User: My target is the [ribosomal protein bS18]-alanine N-acetyltransferase from Asaia, and my starting design is a 90-residue minibinder.

Target sequence: MTALRIEPARPCHAAVCSAVHEACFPEAERWTRDAFHALLGTPGALGWLSLDGDQPRGLILVRQAGDEAEILTLGVHPACRRQGLARALLDHAVAFLAQRAVEALFLEVSTTNGAALALYACCGFRSCGLRKRYYPDGSDAQVLRHDLTSVIL

Starting binder: MRRFAPRYGNYEPVYETRKAVVFRLDNGEYVVVFDRKGKEFAVRGYVSALYVENGRVVLIFPNAEVEAIDEDGNVERYTTFMYIEFPLNQ

The two are predicted to dock like this:
Amino acid sequence: MTALRIEPARPCHAAVCSAVHEACFPEAERWTRDAFHALLGTPGALGWLSLDGDQPRGLILVRQAGDEAEILTLGVHPACRRQGLARALLDHAVAFLAQRAVEALFLEVSTTNGAALALYACCGFRSCGLRKRYYPDGSDAQVLRHDLTSVIL
Amino acid sequence: MRRFAPRYGNYEPVYETRKAVVFRLDNGEYVVVFDRKGKEFAVRGYVSALYVENGRVVLIFPNAEVEAIDEDGNVERYTTFMYIEFPLNQ
């Protein structure tokens, strides 16, 4: 049984993050290595890579601002889909943010992306808004919110 | 914890501290019972994590069923994500 390993992404991992992102997204949506380097160095930026041995298989990047956070990107290598890696990355990020007293995690996703909508619904996200014609292809963005409840005794 | 903990009296606690009591049910769910701000809580569900770090027990419930009772006996029930942390040795 291969052990899934989730590691923090730092600016020095920008090339790895870019490579994973390229595998996950169409060319028009890809972020460059320089963009990852800059984003990971931004205040409040938090990123994680999922690894299978030394092979990067997925990436999540979030930004925390006070008691709120937003998902900036989440992607899993196509060859590794149906293994629960997106859920594992998301669960890892949610747990980390909850420990840091973040109360809400937000994201925007195309209303046409049924697979992502299903994943987020299963992970505790709920709709809290709609942005009409948000994406370049004219599709709407569903705004989703995950409430994070922490009890520290 | 006097209201909810007796419900699980036929289980040996997985953790029993001054702050919280944790039971593991036959179906694999966990229950955490604790008092907070004048209410008693029972948090039940499957956990995605249970571990001890830096002398503190951590449980993470992706979809906890929560029951809370106030001093007047009024009961609230809801479902939520729940991160719970408490000291092991208190």

How does this design sit on the target?

Expert: It has no reliably predicted position there. All the structures and binding changes discussed here are computational predictions, not experimental observations.

User: Rate the binder substitution p.Phe34Ala: does it help, hurt or make no difference?

Expert: It is predicted to make no real difference. Trimming this aromatic side chain on the binder's strand 3 to a methyl group leaves the placement uncertain, so there are no contacts to compare. The starting design stays.

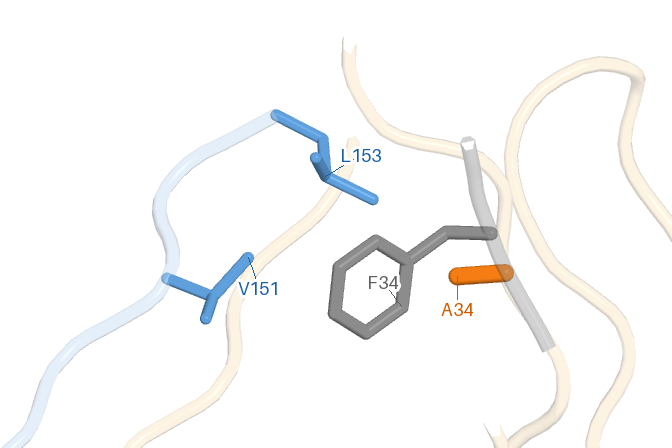
Binder substitution p.Phe34Ala, with the old side chain in gray, the new one in orange, and target Val151 and Leu153 in blue. Throughout, dashed lines are the polar contacts of just the one model drawn; a bond that most other predictions lack is treated as absent in the text.

User: How does p.Arg36Tyr affect the bound state?

Expert: The modelled bound state is greatly stabilised. The binder now takes a definite position, with Tyr36, also on strand 3, resting against target Val151 and Leu153. An aromatic ring probably suits these hydrophobic residues better than charged arginine does. In this arrangement, the binder's strand 8 pairs with a strand at the end of the target sequence. Tyr36 is carried forward.

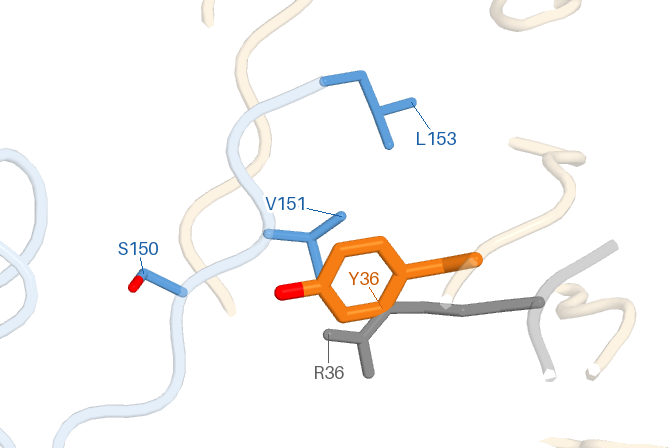
Binder p.Arg36Tyr beside target Ser150, Val151 and Leu153.

User: In your view, is p.Glu85Trp a gain or a loss?

Expert: Seemingly a large loss in predicted binding. Binder Glu85, on strand 8, forms backbone hydrogen bonds with target Val151 and Leu153 and lies against Ile152. With tryptophan, the binder has no dependable placement. The bulky ring may be hard to fit while the strands stay paired. Glu85 stays.

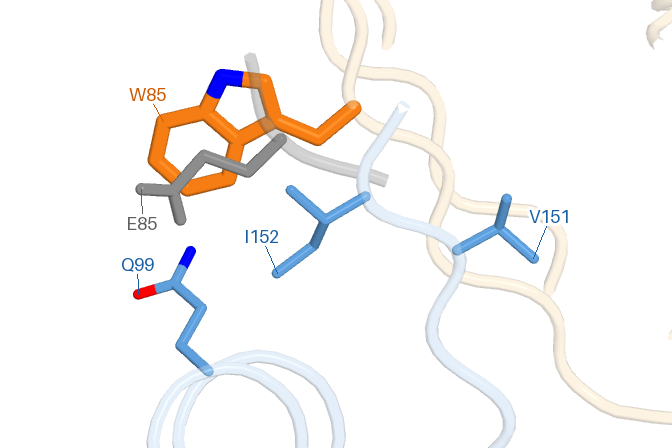
Binder p.Glu85Trp with target Gln99, Val151 and Ile152.

User: What happens to affinity with p.Lys19Arg?

Expert: Predicted affinity holds steady. Either side chain reaches from a binder loop to touch target Leu153, and both are long and positively charged, which may explain the tie. Lys19 is kept.

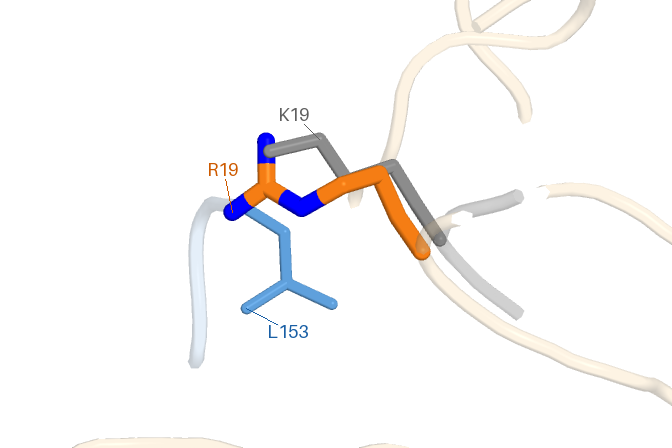
Binder p.Lys19Arg near target Leu153.

User: Is p.Phe34Met good or bad news for binding?

Expert: Bad news, according to the prediction. In the best design so far, Phe34 contacts target Val151 and Leu153. Methionine meets the same residues, so the contacts alone don't explain the drop, although its flexible chain may cost more to hold still. The substitution is dropped.

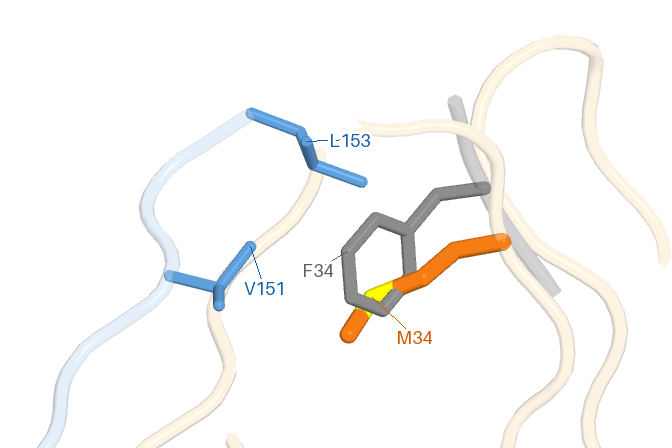
Binder p.Phe34Met with target Val151 and Leu153.

User: Would p.Phe86Ile be a gain or a loss?

Expert: Neither one, as computed. Phe86, on binder strand 8, leans on target Leu153, whereas isoleucine only grazes it. The neighbouring binder Pro87 comes into contact with that leucine, perhaps compensating. Phe86 remains.

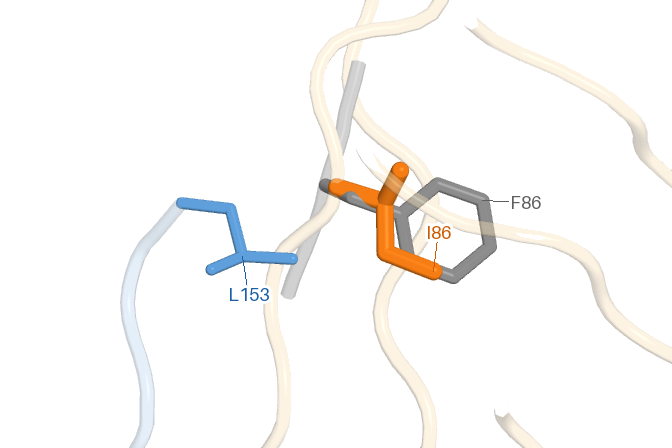
Binder p.Phe86Ile beside target Leu153.

User: Does p.Phe81Tyr help, hurt or come out neutral?

Expert: It comes out neutral in the prediction. Phe81, on binder strand 8, nestles among target Val94, Ala98, His146 and Leu148, and its backbone hydrogen-bonds to Thr149. Tyrosine, with its extra hydroxyl, loses the Ala98 contact but keeps the rest and adds backbone pairing with Thr149. These changes may cancel out, and the substitution is not adopted.

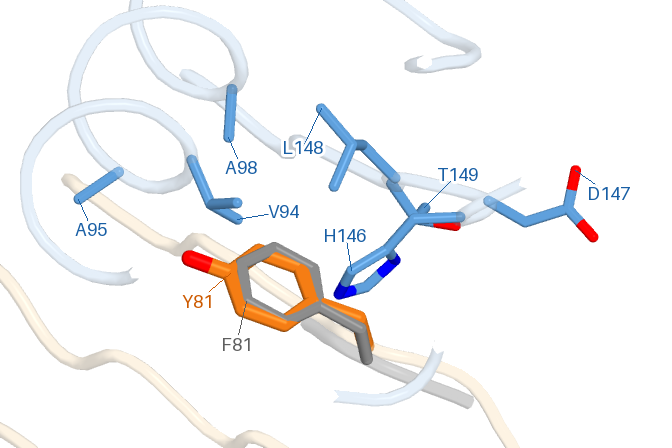
Binder p.Phe81Tyr among target residues including Val94, Ala98, His146, Leu148 and Thr149.

User: How would you characterise the effect of p.Tyr83His on the bound state?

Expert: The computed bound state is severely destabilised. Binder Tyr83 pairs its backbone with target Thr149 and Val151, and also touches Ser150 and the helix residues Ala98 and Gln99. With histidine, the binder no longer settles convincingly. The smaller, more polar ring may bridge the target's strand and helix less well. Tyr83 stays.

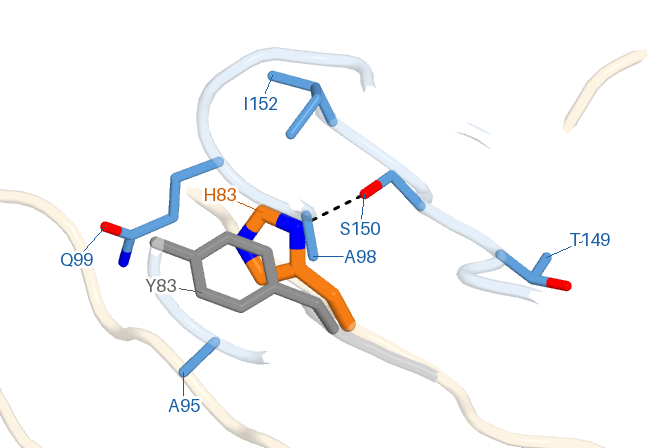
Binder p.Tyr83His with target residues including Ala98, Gln99, Thr149 and Ser150.

User: Do you read p.Phe34Val as a gain or a loss?

Expert: Seemingly a gain in predicted binding. Valine keeps phenylalanine's contacts with target Val151 and Leu153, and the differences appear elsewhere. Binder Thr80 now meets target Thr149, and binder Met82 meets target Ser150 and Val151, while binder Lys19 eases off Leu153.

Valine is compact and beta-branched, a shape that favours strands, so it may let strand 8 seat more closely than phenylalanine or methionine does. The alanine trial says little about size, since it lacks Tyr36 and a defined interface. Val34 joins Tyr36 in the best design so far.

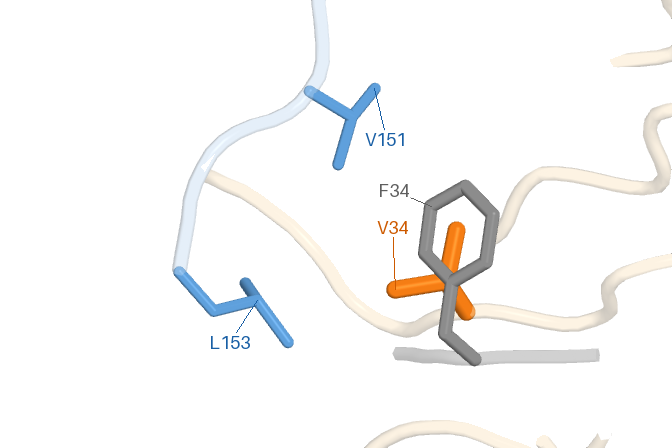
Binder p.Phe34Val beside target Val151 and Leu153.

User: What does p.Pro87Leu do to affinity?

Expert: Expected affinity falls. Binder Pro87 rests against target Leu153 in the best design so far, but its replacement finds no lasting contact. Binder Arg56 also loses its hydrogen bond to the Leu153 backbone, and binder Met82 parts from target Val151. Proline's rigid ring may help shape this end of strand 8. Pro87 is retained.

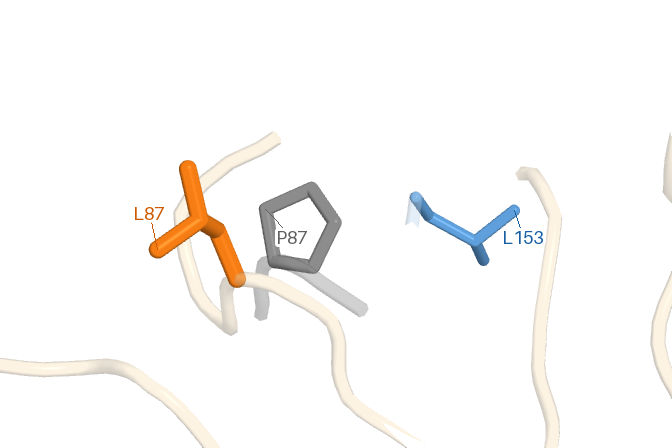
Binder p.Pro87Leu with target Leu153.

User: What sort of news is p.Tyr83Thr for binding?

Expert: Very bad news, as modelled. Binder Tyr83 now touches target Ala98, Gln99, Ser150 and Ile152, alongside its backbone pairing, and threonine leaves no trustworthy bound arrangement. Threonine generally suits strands, so this result, together with the histidine trial, suggests that tyrosine's reach and broad surface matter. Tyr83 again stays.

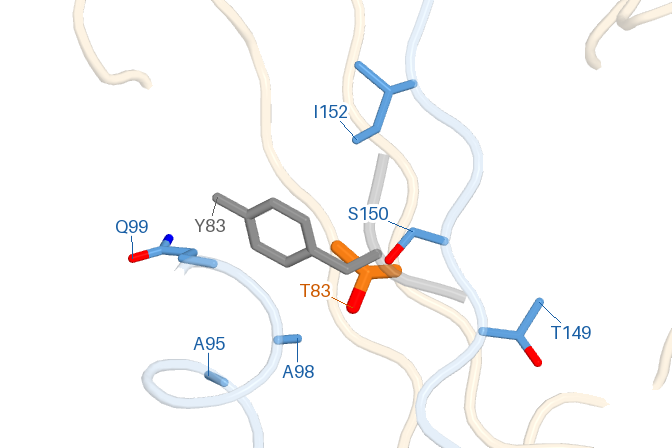
Binder p.Tyr83Thr with target residues including Ala98, Gln99, Ser150 and Ile152.

User: Would p.Phe81Met be a gain or a loss?

Expert: A large predicted gain. Methionine keeps the contacts with target Val94, His146 and Leu148, gives up Ala98 and reaches Leu105. Its backbone hydrogen-bonds to His146 and pairs with Asp147 and Thr149. Elsewhere, binder Ser48 meets target Arg87 and hydrogen-bonds to Asp91, which binder Ile60 now touches too. In exchange, binder Met82 and Tyr83 lose target Ser150, and Tyr83 also loses Gln99.

A slender, flexible side chain plausibly enters this largely hydrophobic pocket more easily than the rings of phenylalanine or tyrosine, drawing the backbones together. Met81 is carried forward.

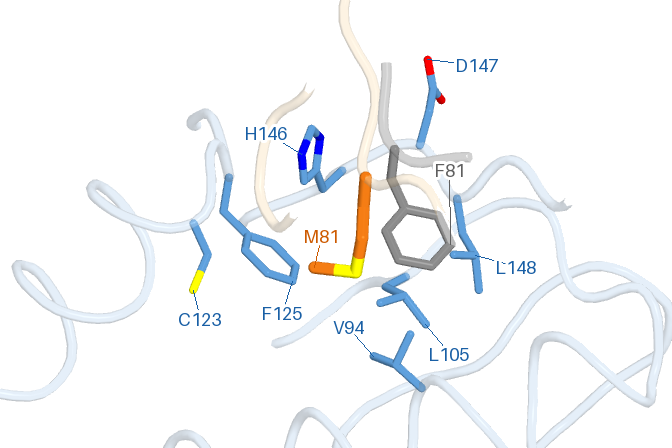
Binder p.Phe81Met among target residues including Val94, Leu105, His146, Asp147 and Leu148.

User: Rate p.Ile60Ala: helpful, harmful or neutral?

Expert: Very harmful to predicted binding. Ile60, on binder strand 6, lies against Asp91 and Val94 of the target helix. With alanine, the binder's position becomes uncertain, probably because a methyl group cannot fill the space against that helix. Ile60 is kept.

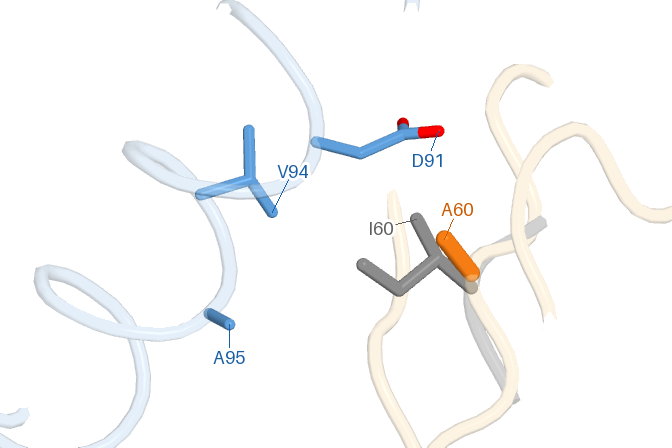
Binder p.Ile60Ala, laid onto the earlier design's pose, with target Asp91, Val94 and Ala95.

User: What is the impact of p.Lys19Gln on the bound state?

Expert: The modelled bound state is essentially unaltered. Binder Lys19 only brushes target Leu153, and glutamine makes fuller contact without a clear benefit. Since arginine also ties, positive charge seems unimportant at this loop position. Lys19 remains.

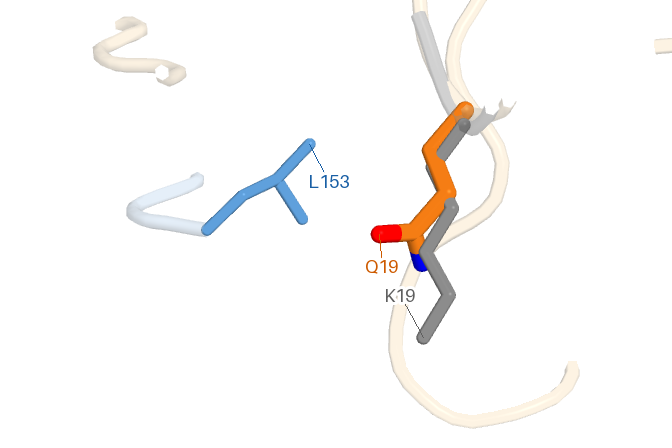
Binder p.Lys19Gln near target Leu153.

User: Does p.Thr79Val look like a gain or a loss?

Expert: Seemingly a wash for predicted binding. The substitution swaps a hydroxyl for a methyl on binder strand 8, but neither residue consistently touches the target, which likely explains the result. Thr79 stays.

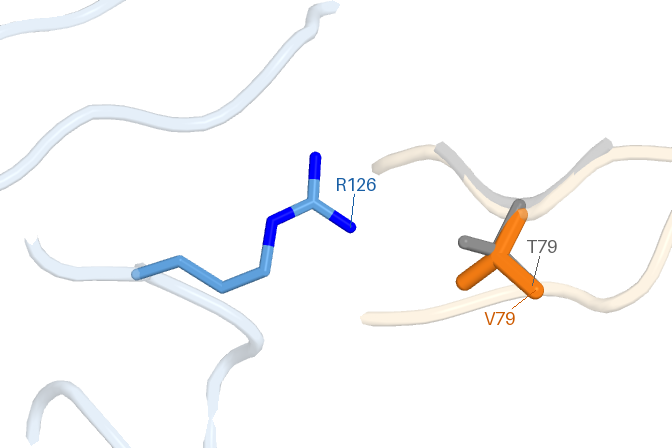
Binder p.Thr79Val with target Arg126.

User: Which design is best overall?

Expert: The one combining p.Phe34Val, p.Arg36Tyr and p.Phe81Met. It has a confidently modelled interface and is predicted to bind far better than the starting design.

Final binder: MRRFAPRYGNYEPVYETRKAVVFRLDNGEYVVVVDYKGKEFAVRGYVSALYVENGRVVLIFPNAEVEAIDEDGNVERYTTMMYIEFPLNQ

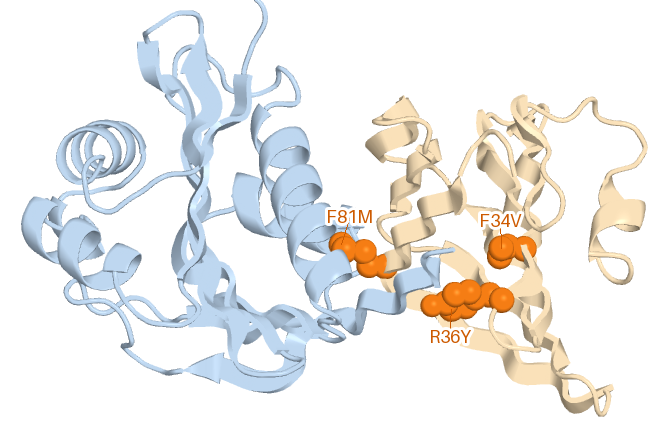
The whole final complex, with the target in pale blue, the binder in pale orange and the side chains that differ from the start as orange spheres.

User: What does this target want from a binder?

Expert: The predictions favour a binder strand that pairs with the target backbone from Asp147 to Leu153, here through Met81, Tyr83 and Glu85. Along it, they favour a flexible hydrophobic side chain at 81 to reach target Leu105, a large aromatic at 83 against the target helix, and proline at 87. Glutamate suits 85, where it hydrogen-bonds to target Gln99 in the final design.

Around that strand, they favour compact valine at binder position 34 and aromatic tyrosine at 36 to cover target Val151 and Leu153, plus a substantial hydrophobic side chain at 60 against target Asp91 and Val94. Binder positions 19, 79 and 86 tolerate the substitutions tried.

The choices to avoid in the binder, on these predictions, are smaller side chains at 60 or 83, tryptophan at 85, arginine at 36 and, less severely, methionine at 34 or leucine at 87.